The binder covered a patch of the bacterial quinol monooxygenase YgiN where a helical stretch meets a loop and neighboring strands, a surface that mixes lysines, glutamates and nonpolar side chains. The starting design was a 67-residue minibinder that laid two helices against it.

Target sequence: MKFIKSAFTILALIFLTYSCGVQNKMKTTTPRDEMLIRISEIKIEEQYLEEYIKILKYEAEASVRLEPGVISIYPMFQKENPTEIRILEIYADNEAYKAHLETPHFKEYKSSTLNMVESLKLIDMEAIDGETMSKIFKKLE

Starting binder sequence: GPKTFPEQMMEALQKLGLKAQAELEQAIAEYAEAQGDKKKSADLAKTIGRLQRKIQYILDQMEDIAS

This is the structural model for those sequences.
């Protein structure tokens, strides 16, 4: 009885590793289609706006410089309502996004600004024309 | 050992949540007493709205950490 249960457990583990191998094969051919694009909508409490912008500027600069998988962290604010922050975020793929969350500069941003945020909304986006994107950034060279 | 980043964030969120809830309760009580003062009532309504949004943000962040 004990050996039968152990054999079943081993077979289940072999099946799981086989399934993972098949999944890896499916993701090698479409890098542009794997991009994560989103708009972050962030409302900042007025008393913290100046300090928040300094911290966000550092985080955005560090992310683009240090992480090849961060294609864009492009922070903006509404001219008429400067506490309304918008960030255009573009990651090469989901793994690049996950790696970004583990960086010291992201963790410092998150912990330092937690008390400054009034609301946060993350809006997933799709590019209408992903091929034009590289031409746009090249104009800033 | 030292606290992990999610543990640090959860503790910070819990403190912020308790503070925001206490401030909201105070603002609601003051709003109930501000009858007839249009400016004070309007200012308190804005404060209540801000604190409600802040509390929802805190709750959403706690849910993200727990998931």
């Amino acid at each position: 009885m004990k050996f039968i249960k152990s054999a079943f457990t081993i077979l289940a583990l072999i099946f799981l590793t086989y399934s993972c191998g098949v999944q890896n094969k499916m993701k090698t051919t479409t890098p542009r289609d794997e991009m994560l694009i989103r708009i972050s909508e962030i409302k900042i409490e007025e008393q913290y706006l100046e300090e928040y912008i300094k911290i966000l500027k550092y985080e955005a600069e560090a992310s683009v410089r240090l992480e090849p998988g961060v294609i864009s962290i492009y922070p903006m604010f509404q001219k008429e309502n400067p506490t309304e922050i918008r960030i255009l975020e573009i990651y090469a793929d989901n793994e690049a996004y996950k790696a970004h969350l583990e960086t010291p500069h992201f963790k410092e941003y998150k912990s330092s600004t937690l008390n400054m945020v009034e609301s946060l909304k993350l809006i997933d986006m799709e590019a209408i024309d992903g091929e034009t994107m590289s031409k746009i950034f090249k104009k800033l060279e | 050992g030292p606290k992990t980043f999610p543990e640090q964030m959860m503790e910070a969120l819990q403190k912020l949540g308790l503070k925001a809830q206490a401030e909201l309760e105070q603002a609601i009580a003051e709003y109930a007493e501000a009858q007839g003062d249009k400016k004070k009532s309007a200012d308190l309504a804005k404060t209540i709205g801000r604190l409600q949004r802040k509390i929802q943000y805190i709750l959403d962040q706690m849910e993200d950490i727990a998931s």

The target's helical stretch supplied K107, K110, S111, L114 and N115, its loops E45 and V117, and its strands K43, E118, S119 and L120. All structures and binding effects described here were computed, and none were measured. Every mutation was made in the binder, on the running best, which was initially the starting design.

## Design 1: M9→G

M9, on the binder's first helix, packed against target K110, S111 and L114. M9→G likely gave a much poorer binder than the running best. No reliable pose emerged. Glycine probably left a gap where methionine had bridged three residues, and it also tends to loosen helices.

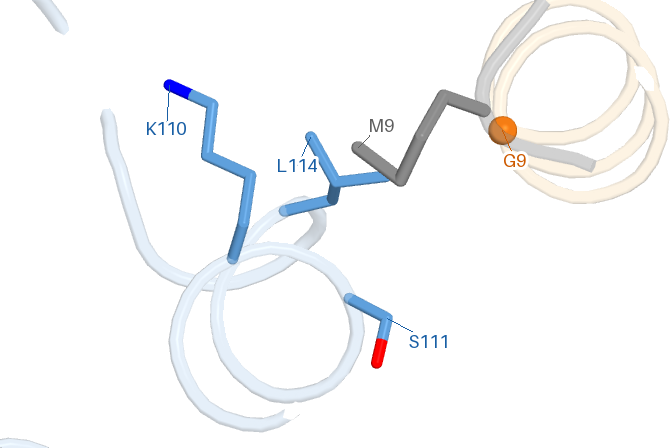
M9→G beside target K110, S111 and L114, with the old side chain in gray, the new one in orange and target residues in blue. Each close-up shows one of several predicted models, with close polar atoms joined by dashes; the text goes by what most predictions agree on, which may be fewer bonds.

## Design 2: R53→Y

R53, on the second helix, lay against target E118 and formed a salt bridge with it. Versus the running best, R53→Y was predicted to bind far worse, and its placement was uncertain. Tyrosine is neutral and more rigid, so losing the flexible, charged partner for E118 was a plausible cause.

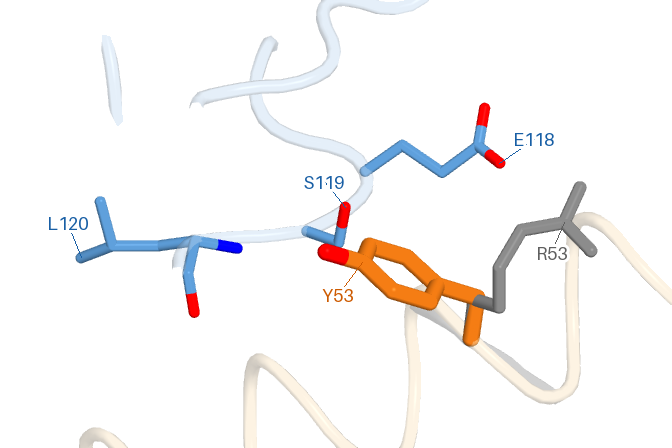
R53→Y overlaid on the earlier pose, with target E118, S119 and L120.

## Design 3: L16→Y

L16, on the first helix, rested on target L114 and N115. According to the prediction, L16→Y made the binder about as good at holding the target, and the running best kept its leucine. The pose shifted, but tyrosine packed on the same two residues, suggesting room for a larger ring with little to gain from it.

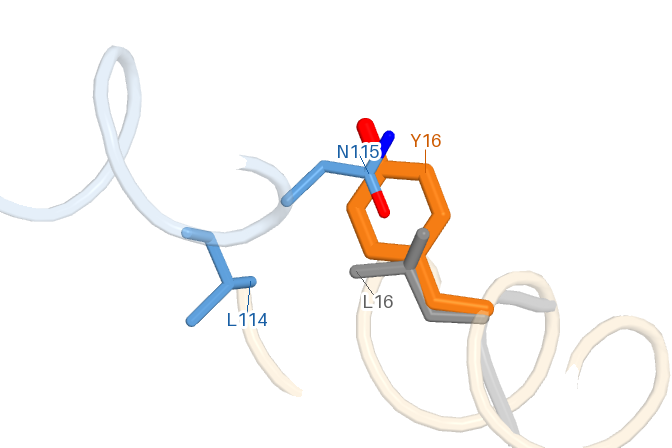
L16→Y with target L114 and N115, the old binder overlaid on the new pose.

## Design 4: K54→E + Y57→F + Q61→N

On the second helix, K54 formed a salt bridge with target E45 and hydrogen bonds to the backbone of target N115 and V117. Y57 packed on target L114, V117, S119 and L120, and Q61 hydrogen-bonded to target K110. K54→E + Y57→F + Q61→N likely produced a far poorer binder than the running best, with no dependable pose. Reversing the charge beside E45 was a natural suspect, but the lost tyrosine hydroxyl and the shorter amide could also have contributed.

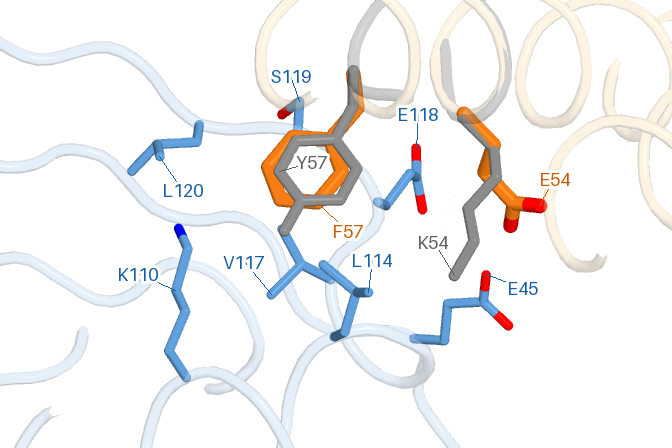
K54→E and Y57→F overlaid on the earlier pose, with target residues including E45, L114, V117 and L120.

## Design 5: K54→R

K54→R alone altered the lysine that linked target E45 to the backbone of N115 and V117. Versus the running best, it was predicted to bind better, and it was carried forward.

In a shifted pose, R54 packed on target N115, hydrogen-bonded to the V117 backbone and made a main-chain hydrogen bond with E118. The salt bridge from position 54 was gone, while binder R50 gained packing on target E45. Arginine's broad tip, with its several hydrogen-bond donors, may suit this exposed backbone better than lysine's single amino group.

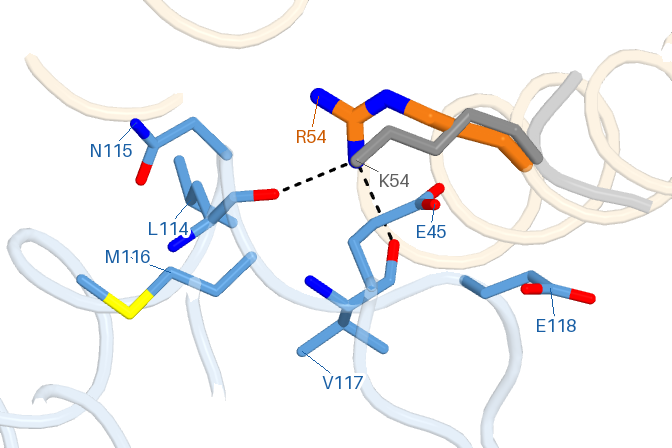
K54→R with target E45 and the stretch from L114 to E118.

## Design 6: Q61→E

Q61 had offered a neutral hydrogen bond to target K110. According to the prediction, Q61→E made the binder better at holding the target, and it joined R54 in the running best. The pose shifted again, and E61 formed a salt bridge with K110. Glutamate probably helped by adding a complementary charge while keeping glutamine's reach.

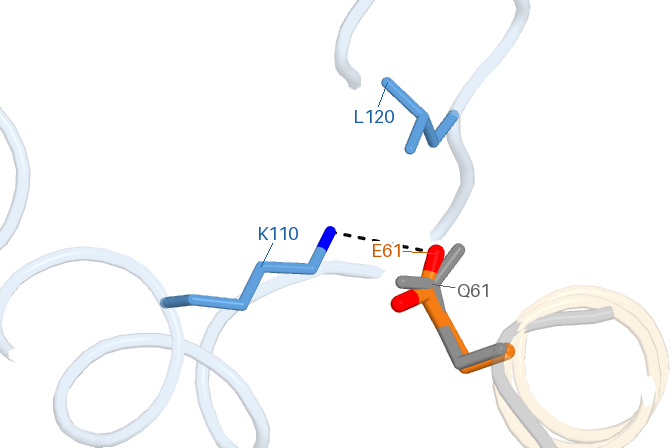
Q61→E with target K110 and L120.

## Design 7: F5→G + R50→F + E61→L

F5, on the first helix, packed on target K107. On the second, R50 lay against target E45 and E118 and formed a salt bridge with E45, while E61 paired with target K110. F5→G + R50→F + E61→L likely left a much poorer binder than the running best, one that could not be placed with confidence. The mutations removed a ring and both partners for those salt bridges at once, so no single loss could be blamed.

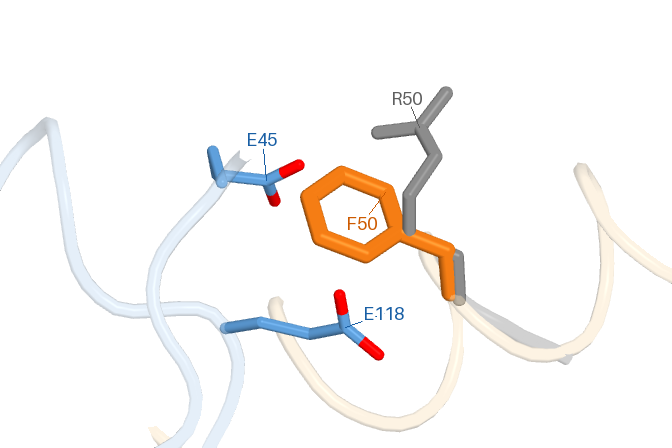
R50→F overlaid on the earlier pose, with target E45 and E118.

## Design 8: R50→D

R50 sat against two target glutamates, E45 and E118. Versus the running best, R50→D was expected to bind far worse. The modelling settled on no clear pose. A short, negative side chain could not replace the salt bridge and probably repelled both glutamates.

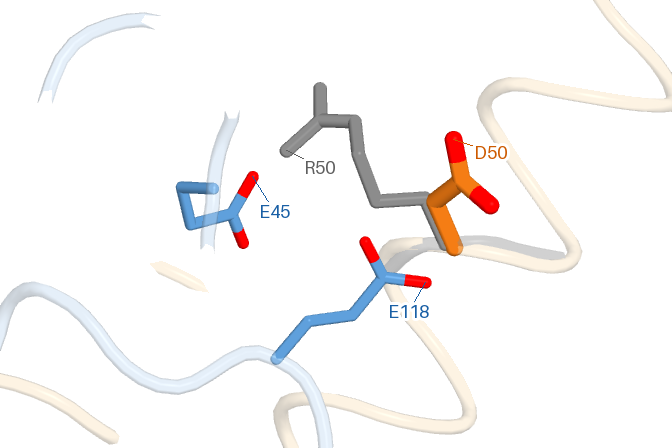
R50→D overlaid on the earlier pose, with target E45 and E118.

## Design 9: R50→Y

R50→Y put a neutral ring in place of the arginine paired with target E45. According to the prediction, it made the binder much worse at holding the target. Y50 still packed on E45 and E118 and hydrogen-bonded to E45, but the salt bridge was gone. Binder R53 also lost its packing on target E118, and R54 lost hydrogen bonds to the target backbone at L114 and E118. The disturbance apparently spread along the helix.

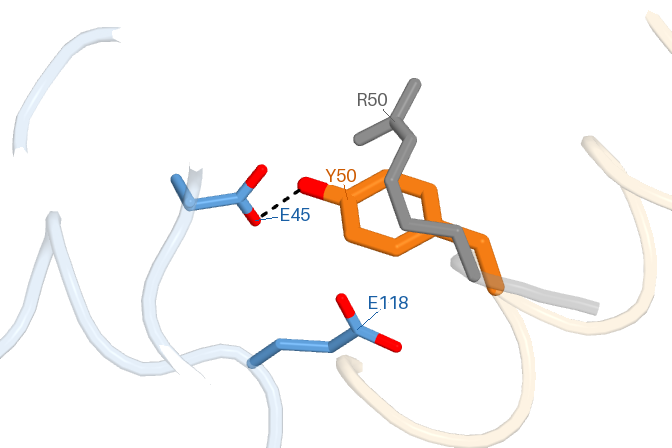
R50→Y with target E45 and E118.

## Design 10: Y57→V

In the running best, Y57 lay across target L114, V117 and L120. Y57→V likely yielded a far poorer binder, and no trustworthy pose was found. Valine is nonpolar but probably too short to cover these three side chains, and its branching near the backbone is unfavorable in a helix.

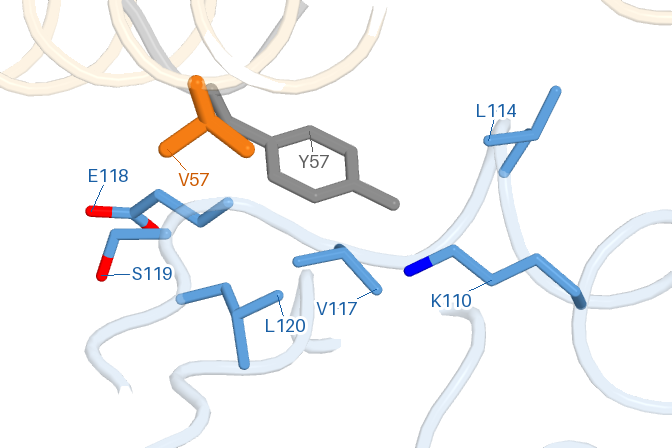
Y57→V overlaid on the earlier pose, with target residues including L114, V117 and L120.

## Design 11: R50→K

R50→K kept a positive charge at the position facing target E45 and E118. Versus the running best, it was predicted to bind much worse. K50 retained the packing on both glutamates and the salt bridge with E45, and the only loss was binder R54's hydrogen bond to the target L114 backbone. These contacts did not explain so large a drop, though arginine's flat, multi-donor tip may matter beyond its charge.

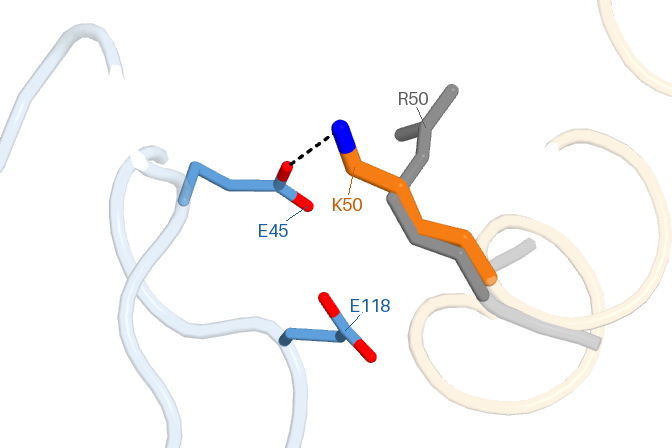
R50→K with target E45 and E118.

## Design 12: L13→R

L13, on the first helix, packed on target L114. According to the prediction, L13→R made the binder far worse at holding the target, leaving its pose unresolved. A long, charged side chain may have fitted badly beside nonpolar L114, with positively charged target K110 also nearby.

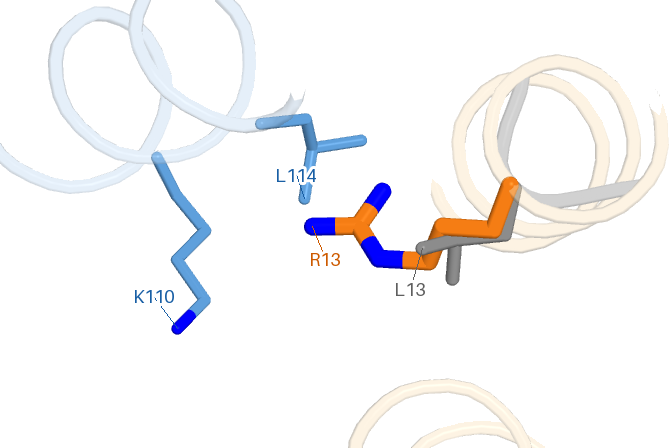
L13→R overlaid on the earlier pose, with target K110 and L114.

## Design 13: F5→M

F5 rested its ring on target K107. F5→M likely gave a poorer binder than the running best, though the drop was less severe than in the other losses so far. M5 no longer packed on K107 and only grazed target S111. A flat ring probably covers the lysine's hydrocarbon stem better than a thin, flexible chain.

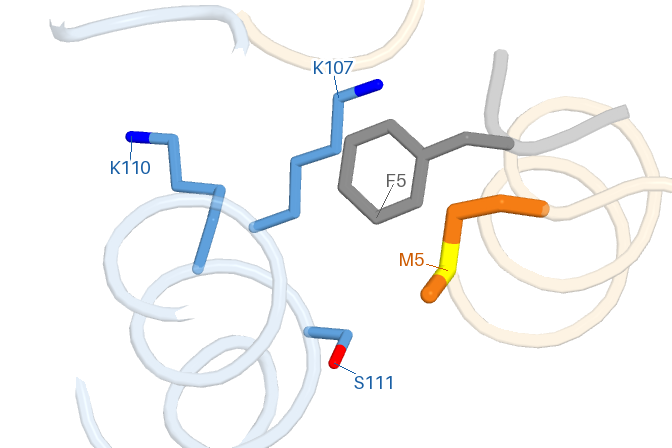
F5→M with target K107, K110 and S111.

## Design 14: R50→G

R50→G removed the side chain that contacted target E45 and E118. Versus the running best, it was computed to bind far worse. The pose shifted, and G50 made only faint contact with E118. Binder R54 picked up a salt bridge with target E45 but gave up hydrogen bonds to the target backbone at L114 and E118. One arginine seemingly could not do the work of two.

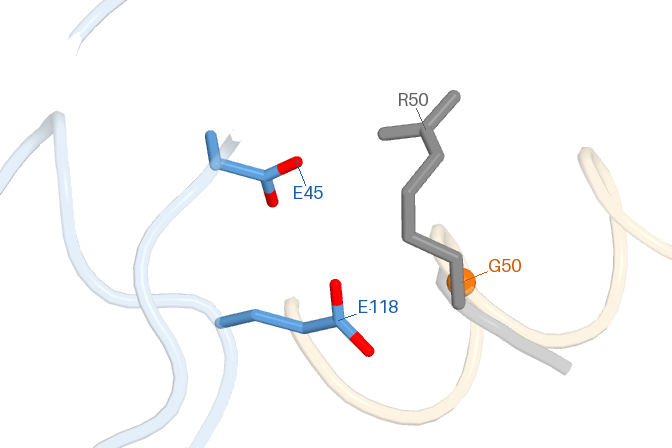
R50→G with target E45 and E118.

## Design 15: E61→D

E61 formed the salt bridge with target K110. According to the prediction, E61→D made the binder much worse at holding the target, with no convincing pose. Aspartate has the same charge but is one carbon shorter and less suited to helices. Since even neutral glutamine had supported a pose, reach seemed to matter along with charge.

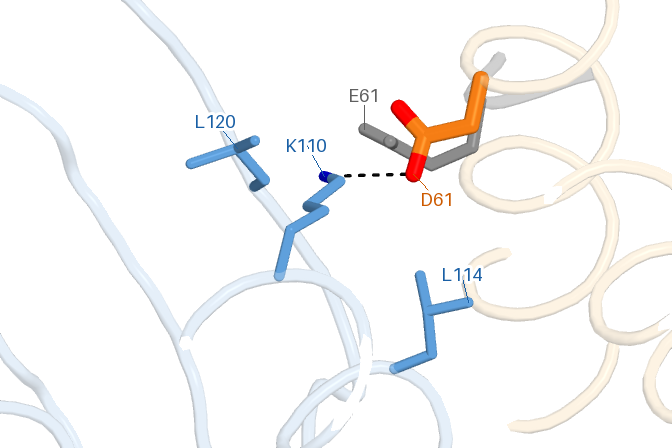
E61→D with target K110, L114 and L120.

## Design 16: F5→L + M9→I + R54→S

F5 packed on target K107, and M9 on target K110, S111 and L114. R54 lay on target N115 and hydrogen-bonded to the target backbone at L114, V117 and E118. F5→L + M9→I + R54→S likely made a far poorer binder than the running best, and its position on the target was uncertain. Serine lacks arginine's reach, and both nonpolar replacements changed shape, but their separate effects could not be told apart.

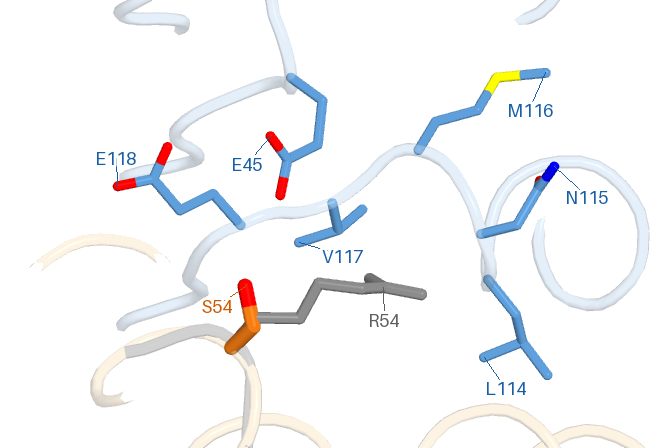
R54→S overlaid on the earlier pose, with target E45 and L114 through E118.

## Design 17: R50→N

R50→N put a short, neutral amide where arginine had paired with target E45 and packed on E118. Versus the running best, it was predicted to bind far worse, and no reliable pose emerged. Asparagine can donate hydrogen bonds, but it probably needed arginine's length, shape and charge to engage these glutamates.

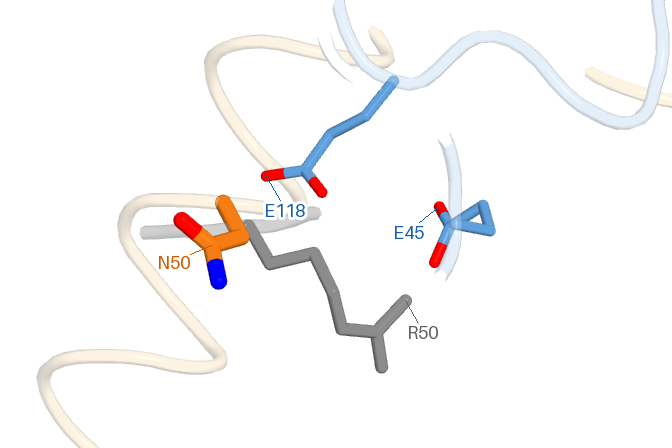
R50→N overlaid on the earlier pose, with target E45 and E118.

## Design 18: Y57→I

Y57→I replaced the ring covering target L114, V117 and L120 with a branched hydrocarbon. According to the prediction, it made the binder much worse at holding the target, and the binder had no well-defined placement. Together with the valine result, this suggested that nonpolar character was not enough without the ring's breadth and reach.

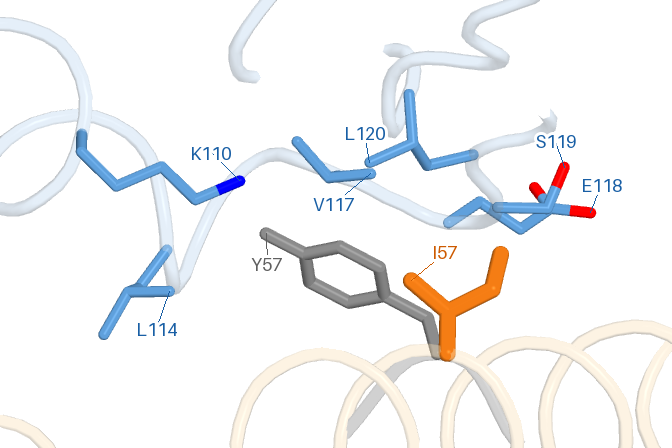
Y57→I overlaid on the earlier pose, with target residues including L114, V117 and L120.

## Design 19: L13→S + K19→Q + A20→V

On the first helix, L13 packed on target L114, while K19 and A20 had no consistent contact with the target. L13→S + K19→Q + A20→V likely gave a better binder than the running best, and all three mutations were kept.

S13 only brushed L114, and Q19 and V20 still made no steady contact. Binder R54 rearranged, gaining packing on target E45 and E118 and a hydrogen bond to the N115 backbone. It lost its packing on N115 and its hydrogen bonds to the L114 and V117 backbone. These exchanges did not clearly explain the gain, and no one mutation could be credited. The result did suggest that arginine's bulk or charge, more than the loss of leucine, had caused the earlier drop at position 13.

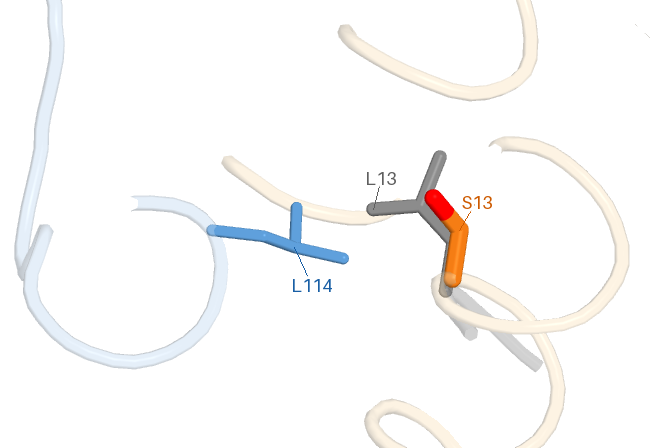
L13→S with target L114.

## The overall best

Design 19 was the overall best, carrying L13→S + K19→Q + A20→V + K54→R + Q61→E. It was predicted to bind far better than the starting design, with a confidently modelled interface.

Final binder sequence: GPKTFPEQMMEASQKLGLQVQAELEQAIAEYAEAQGDKKKSADLAKTIGRLQRRIQYILDEMEDIAS

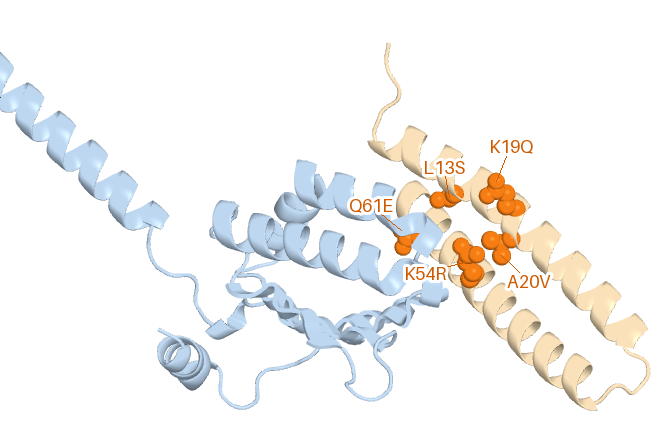
The whole final complex, with the target in pale blue, the binder in pale orange and side chains that differ from the start as orange spheres.

## What the target wants

The predictions favored arginines at binder positions 50, 53 and 54, facing target E45, E118 and the nearby backbone. R50 paired with E45, and every replacement tried fared far worse, even lysine. R53 paired with E118, despite lying near the like charge of target K43. At 54, arginine was preferred to lysine. Farther along that helix, the predictions favored tyrosine at 57 over target V117 and L120, and glutamate at 61 to reach target K110.

On the first helix, they favored phenylalanine at 5 against target K107 and methionine at 9 across target K110, S111 and L114. Position 16 accepted leucine or tyrosine, and 13 accepted serine in the company of Q19 and V20.

The predictions argued against anything but arginine at 50, glycine at 9, arginine at 13, tyrosine at 53, and valine or isoleucine at 57. Even the conservative R50→K and E61→D were predicted to be costly, so matching this surface appeared to require the appropriate length and shape as well as the charge.